# Minibinder variants against the DCAP-2 Nudix domain

The starting design was a 65-residue minibinder modelled against the Nudix hydrolase domain of the *Caenorhabditis elegans* m7GpppN-mRNA hydrolase DCAP-2.

Starting design: MKITRETKVTIKNGNIKETTKTVIRDDNGDDERVDFIVKDTDPSNVEILELAEVKQFIKFFKEVE

Target: STVPTYGAILVDPEMDHVVLVQSYFAKGKNWGFPKGKINQAEPPRDAAIRETFEETGFDFGIYSEKEKKFQRFINDGMVRLYLVKNVPKDFNFQPQTRKEIRKIEWFKIDDLPTDKTDELPAYLQGNKF

The two are predicted to dock like this:
Amino acid sequence: STVPTYGAILVDPEMDHVVLVQSYFAKGKNWGFPKGKINQAEPPRDAAIRETFEETGFDFGIYSEKEKKFQRFINDGMVRLYLVKNVPKDFNFQPQTRKEIRKIEWFKIDDLPTDKTDELPAYLQGNKF
Amino acid sequence: MKITRETKVTIKNGNIKETTKTVIRDDNGDDERVDFIVKDTDPSNVEILELAEVKQFIKFFKEVE
Repeated sequence: STVPTYGAILVDPEMDHVVLVQSYFAKGKNWGFPKGKINQAEPPRDAAIRETFEETGFDFGIYSEKEKKFQRFINDGMVRLYLVKNVPKDFNFQPQTRKEIRKIEWFKIDDLPTDKTDELPAYLQGNKF
Repeated sequence: MKITRETKVTIKNGNIKETTKTVIRDDNGDDERVDFIVKDTDPSNVEILELAEVKQFIKFFKEVE
């Protein structure tokens, strides 16, 4: 798809952990950041807020609008993730829509994979790492 | 306004990966924007690579704070 997708990197106050989600609809059981396609005429930050809320129940719309941005381009596709700081570790994450999010979990940032792909697919297939 | 931009390019097996880190600060240093942009011609393993790239982005952001 060439429709841009927007979401968030939710990190705890210490910036040691990040929130990932696992979708029932993904072919693998891979973990990923909450994100989704922008609607027509929707401002980018609003799309990120909406998709993040729909998938995790966390609303970062009341936060500062000075979030740092991560962007990735693959061919004509684009993903943008807003870095959202100071997310309470004890927040009760719950999906809000009929998008079927299987799990929502905190992951240690130091435990995220490197660029090397050996061994990574196995533990990303639904196991917390 | 001060802009710092660093780009790293990796070429492997005909694929090009370009990572650009941009920091923009106003004259007072009060309003800063930090962007981390990855452009990649290889569509494989996107989900795993996204995790790795965001890890790099978070570490970069922690360093500039």

The binder's third strand paired backbone to backbone with target K69, Q71 and F73. Its helix laid L51, V54, F57, I58 and F61 across a largely hydrophobic surface that included target I9, F33, F70, L83 and I109, with salt bridges around the rim.

All structures and binding outcomes here were computed, with no experimental support. Each trial was compared with the parent, the best design up to that point.

## Trial 1: K55→Y and F57→M

Together, these mutations were predicted to weaken binding. Y55 lost the lysine's hydrogen bond to the target L112 backbone, M57 lost the ring's contacts with target I9 and K68, and the binder shifted. Either mutation could have been responsible.

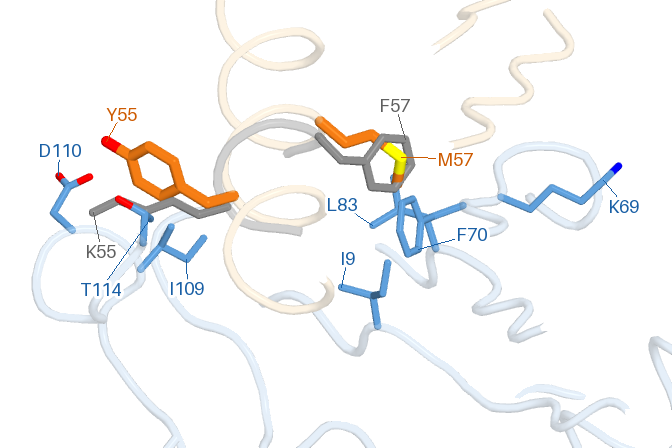
K55→Y and F57→M near target I9, F70, L83 and I109, with old side chains gray, new ones orange and target residues blue. Dashes in these pictures mark polar contacts in a single prediction; the text goes by what most predictions agree on, which may be fewer bonds.

## Trial 2: K39→R and I48→T

Predicted binding improved after this pair. R39 lay against target F73 as the lysine had, while T48 traded packing against target P113 for a hydrogen bond to target R72. The new hydroxyl may have helped, but neither mutation was tested alone. Both were carried forward.

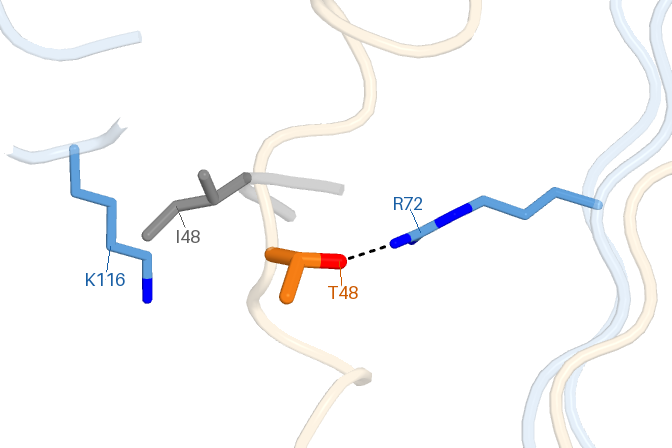
I48→T near target R72 and K116, with the old binder laid onto the new pose.

## Trial 3: F61→L

Computed affinity rose over the parent's. Leucine kept the contacts with target M15, K68 and L83 and gave up target K85, while the binder's V46 backbone gained a hydrogen bond to target R72. A smaller hydrophobic side chain may have fitted this patch more easily. L61 was kept.

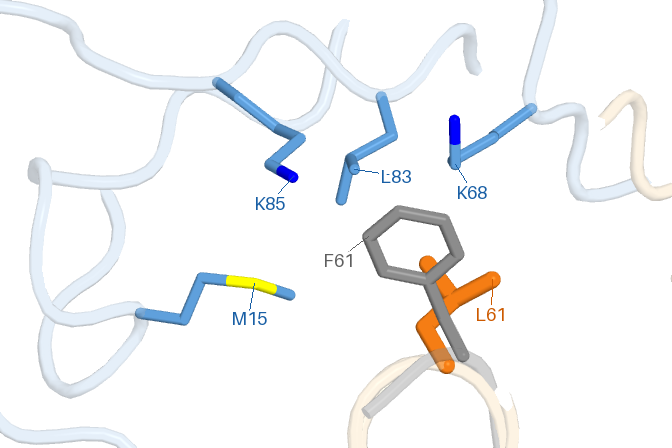
F61→L beside target M15, K68, L83 and K85.

## Trial 4: L49→Q and L61→I

The modelled effect was much weaker binding. Position 49 only grazed the target before and after, and I61 still met target M15, K68 and L83. However, the binder shifted, and V34 lost its backbone pairing with target E67 and K69. Beta-branched isoleucine may have suited the helix less well, though its effect was not isolated.

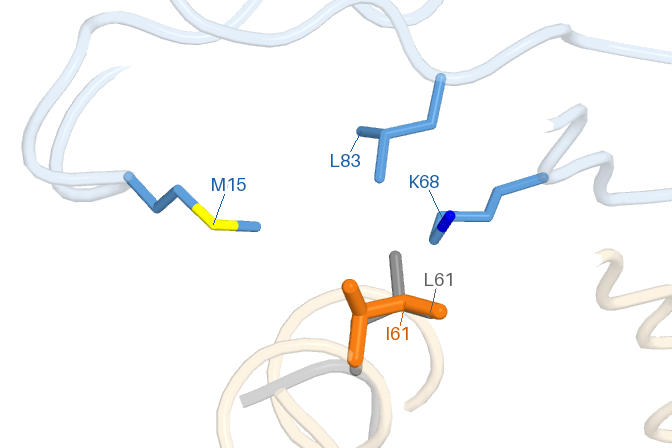
L61→I beside target M15, K68 and L83.

## Trial 5: D40→S and E50→D

Predicted binding was about the same afterwards. S40 kept the backbone bond to target F73 but stopped touching target I74. The salt bridge from position 50 moved from target K35 to target R72, perhaps an even exchange. The parent was retained.

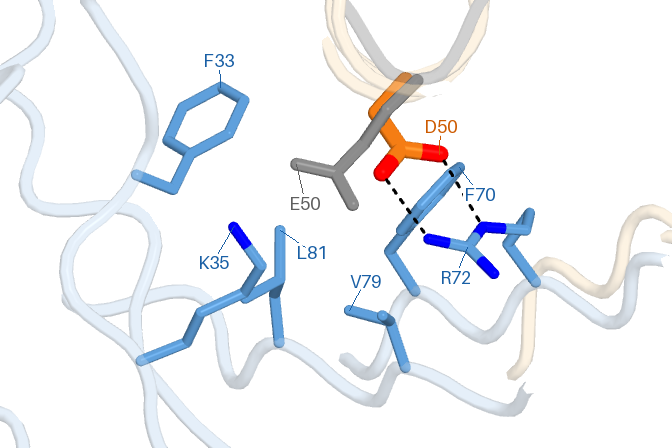
E50→D among target F33, K35, F70 and R72.

## Trial 6: E53→D

Expected affinity improved on the parent's. The shorter acid stayed against target F70 and formed a salt bridge with target R72. Binder D40 also gained a bridge to that arginine, and D42 gained one to target K116, suggesting that several charge pairs settled together. D53 joined the parent.

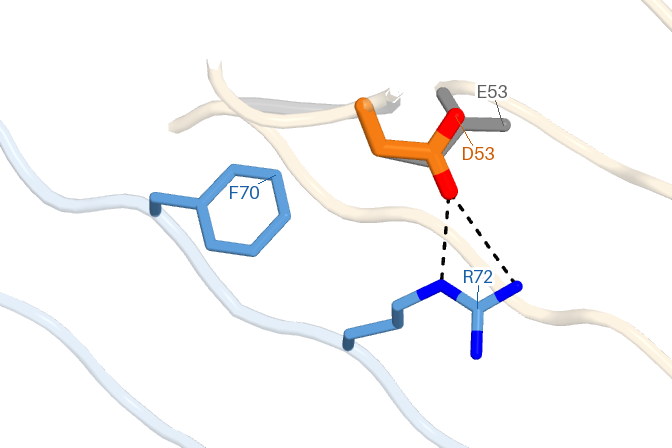
E53→D beside target F70 and R72.

## Trial 7: F57→A

This mutation was predicted to weaken binding greatly. The phenyl ring had touched target I9, K68, K69, F70 and L83, whereas alanine reached only F70. Removing the ring probably left a hollow in the hydrophobic centre of the interface.

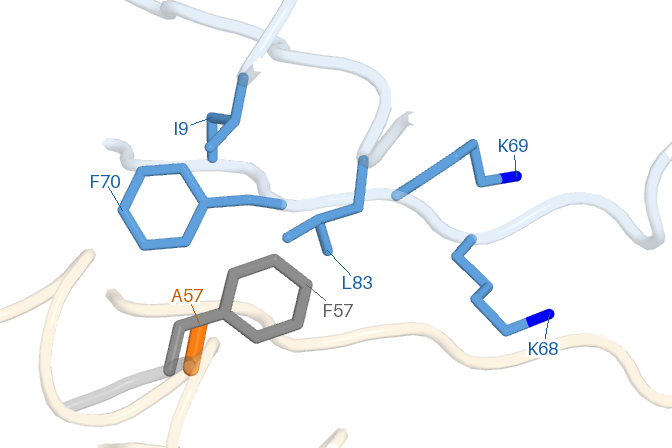
F57→A among target I9, K68, K69, F70 and L83.

## Trial 8: D42→H

Modelled binding was reduced. D42 had formed a salt bridge with target K116, but histidine found no lasting partner. Binder S44, N45 and T48 also lost their contacts with that lysine, so the acid may have anchored the whole loop.

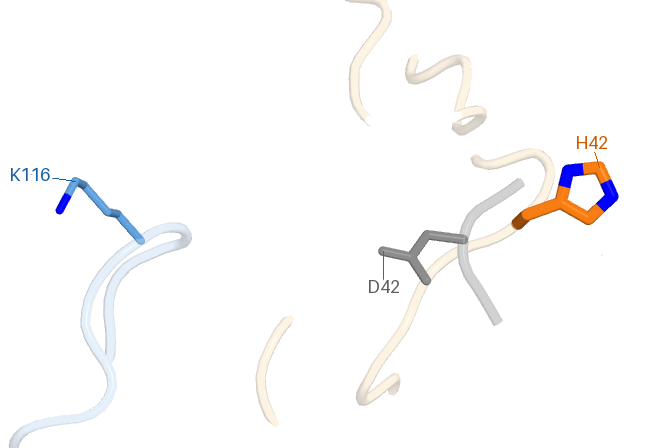
D42→H near target K116.

## Trial 9: R39→I

Computed affinity declined from the parent's. Both side chains rested against target F73, so the local contacts did not explain the result. Farther along the strand, binder V34 lost a backbone bond to target E67, which may have contributed.

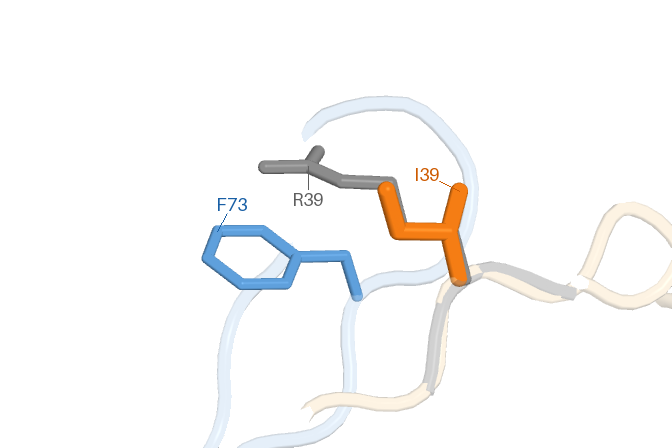
R39→I beside target F73.

## Trial 10: V34→S and D40→A

These mutations sharply weakened predicted binding. S34 still touched target K68 but lost the backbone pairing with target E67 and K69. A40 kept its backbone bond to target F73 and added one to target N75, yet lost the salt bridge to target R72. Serine favors strands less than valine does, so both fraying and the missing charge were plausible causes.

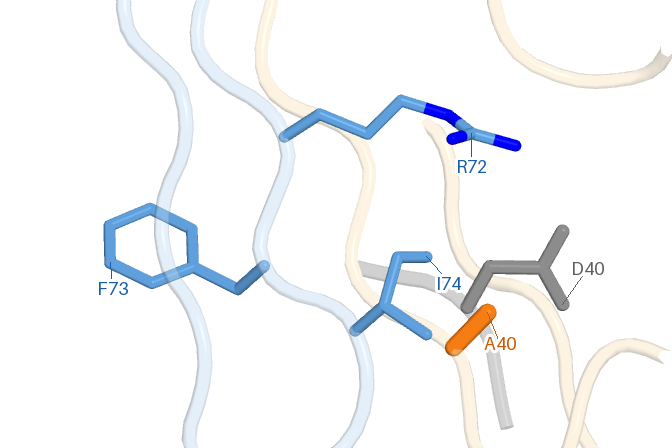
D40→A near target R72, F73 and I74.

## Trial 11: V54→M and K55→G

After this pair, modelled binding was far weaker. M54 retained target I9 and F33 but lost target F70. Glycine gave up the lysine's packing against target I109, D110 and L112, along with hydrogen bonds to the backbones of the latter two. It may also have loosened the helix, though the two mutations' effects could not be separated.

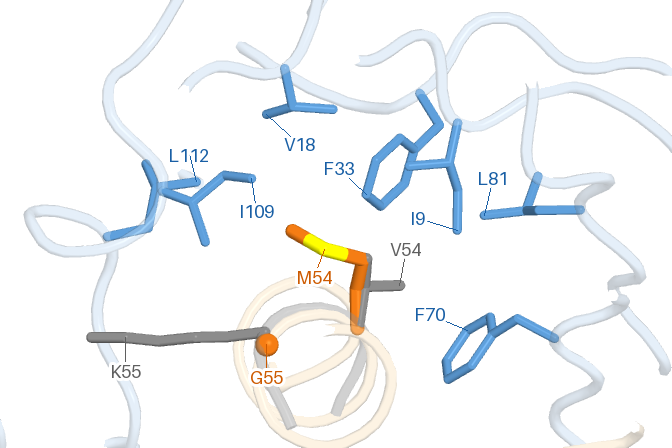
V54→M and K55→G near target I9, F33, F70, I109 and L112.

## Trial 12: L49→K

Expected affinity stayed close to the parent's. Leucine had touched target R72 and K116; lysine kept only the arginine, bringing like charges together. The binder loop also lost its bonds to target K116. The contacts did not explain why this was tolerated, and the parent kept L49.

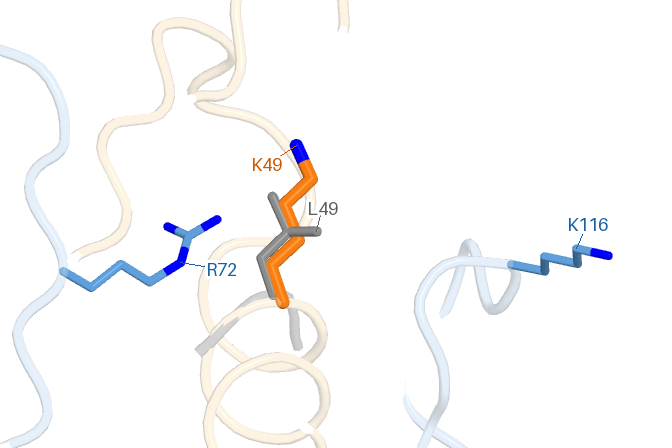
L49→K near target R72 and K116.

## Trial 13: D42→Q

The predicted effect was weaker binding. Glutamine only brushed target I74, and the salt bridge to target K116 disappeared along with that lysine's contacts to binder S44, N45 and T48. A neutral polar group apparently could not replace the charge.

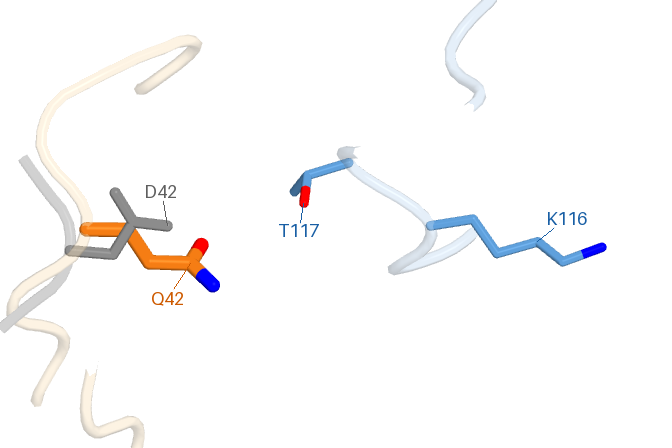
D42→Q near target K116 and T117.

## Trial 14: E6→I

Computed binding was essentially unchanged. Position 6, on the binder's first strand, made no persistent target contact with either side chain, which probably explained the indifference. The mutation was not kept.

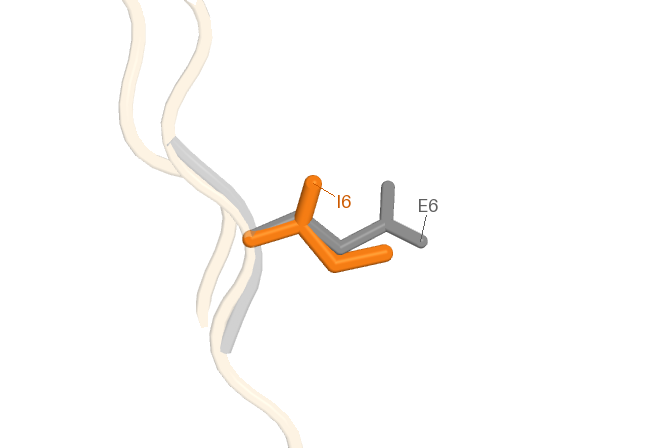
E6→I, with no target residue close enough to be drawn.

## Trial 15: E65→Y

Modelled affinity fell below the parent's. The binder's terminal glutamate had paired with target K85, whereas tyrosine leaned on target K68. That packing apparently did not repay the lost salt bridge, although the binder loop's bonds to target K116 were lost too.

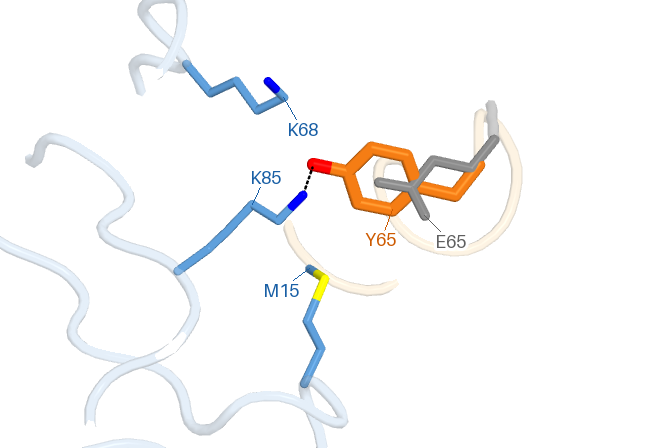
E65→Y near target M15, K68 and K85.

## Trial 16: I37→D

This mutation was predicted to leave binding about as it was. The strand residue exchanged packing against target F73 for a hydrogen bond to target Q71. With both aromatic and polar neighbours, the site seemed to accept either chemistry. The parent kept I37.

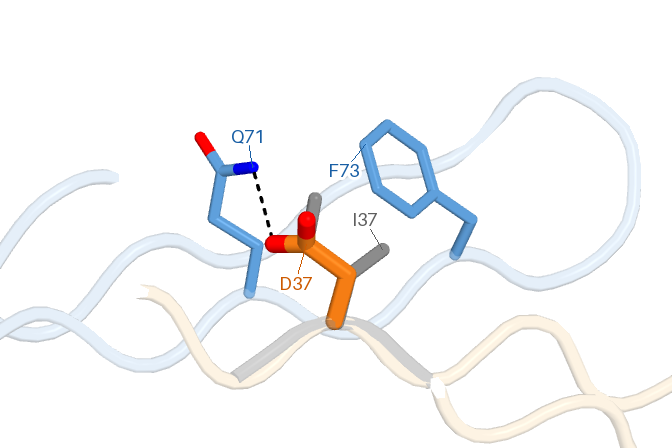
I37→D beside target Q71 and F73.

## Trial 17: F36→I

Predicted binding dropped steeply. Isoleucine preserved the backbone bonds to target K69 and Q71 but no longer reached target F70. Strand pairing alone therefore seemed insufficient without the packing between the two aromatic side chains.

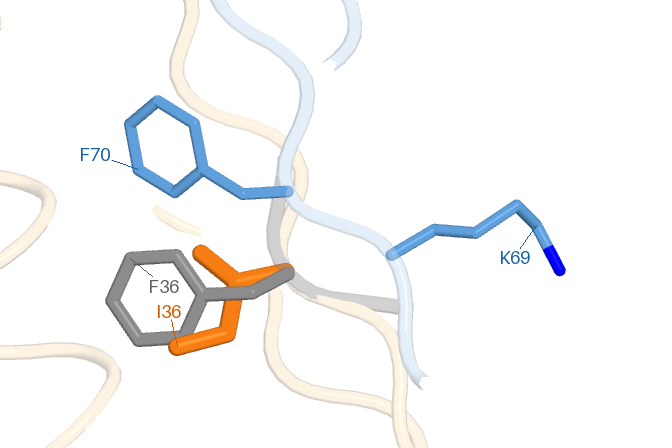
F36→I beside target K69 and F70.

## Trial 18: D42→N and L49→K

Computed affinity was lower than the parent's. N42 lost the salt bridge to target K116 and found no replacement, while K49 left that lysine and only skimmed target R72. Since L49→K alone had made little difference, the missing charge at position 42 was the likelier cause.

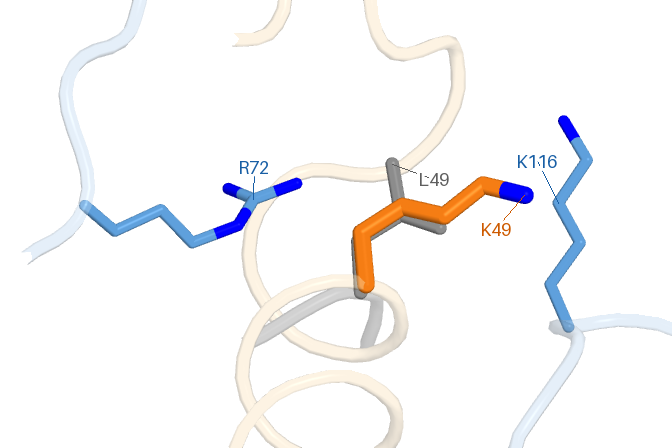
L49→K beside target R72 and K116.

## The final design

The best design came from trial 6 and carried K39→R, I48→T, E53→D and F61→L. It was predicted to bind far better than the start, with a confidently modelled interface.

Final design: MKITRETKVTIKNGNIKETTKTVIRDDNGDDERVDFIVRDTDPSNVETLELADVKQFIKFLKEVE

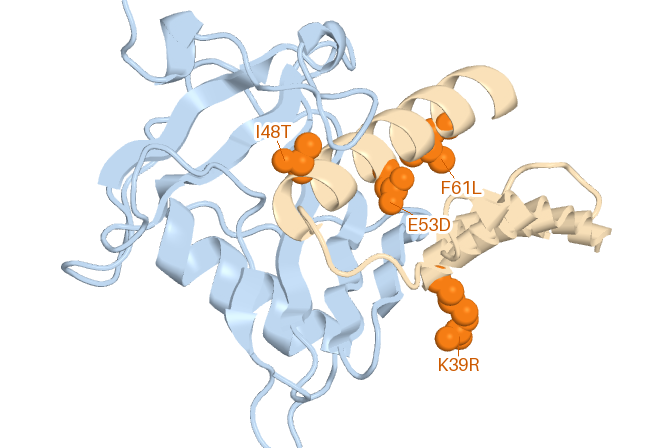
The whole final complex, with the target pale blue, the binder pale orange and side chains that differ from the start as orange spheres.

## What this target wants from a binder

The predictions favored a binder strand paired along target E67 to F73, beside a helix covering the hydrophobic face. Binder F36 and F57, both against target F70, had the clearest support: replacing either ring with a smaller aliphatic side chain was very costly. Leucine was preferred to phenylalanine at binder position 61, and arginine to isoleucine at 39. Binder V34, V54 and K55 also appeared worth keeping, and T48 arrived in a favorable pair, but none was tested alone.

Around this core, the predictions favored acids facing the target's basic residues: D53, and possibly D40, at target R72, D42 at target K116, and E65 at target K85. Binder positions 6, 37 and 49 tolerated the single mutations tried. The predictions argued against shrinking the central aromatics, neutralizing binder position 42 or 65, and, less certainly, disturbing the strand pairing or placing glycine in the helix.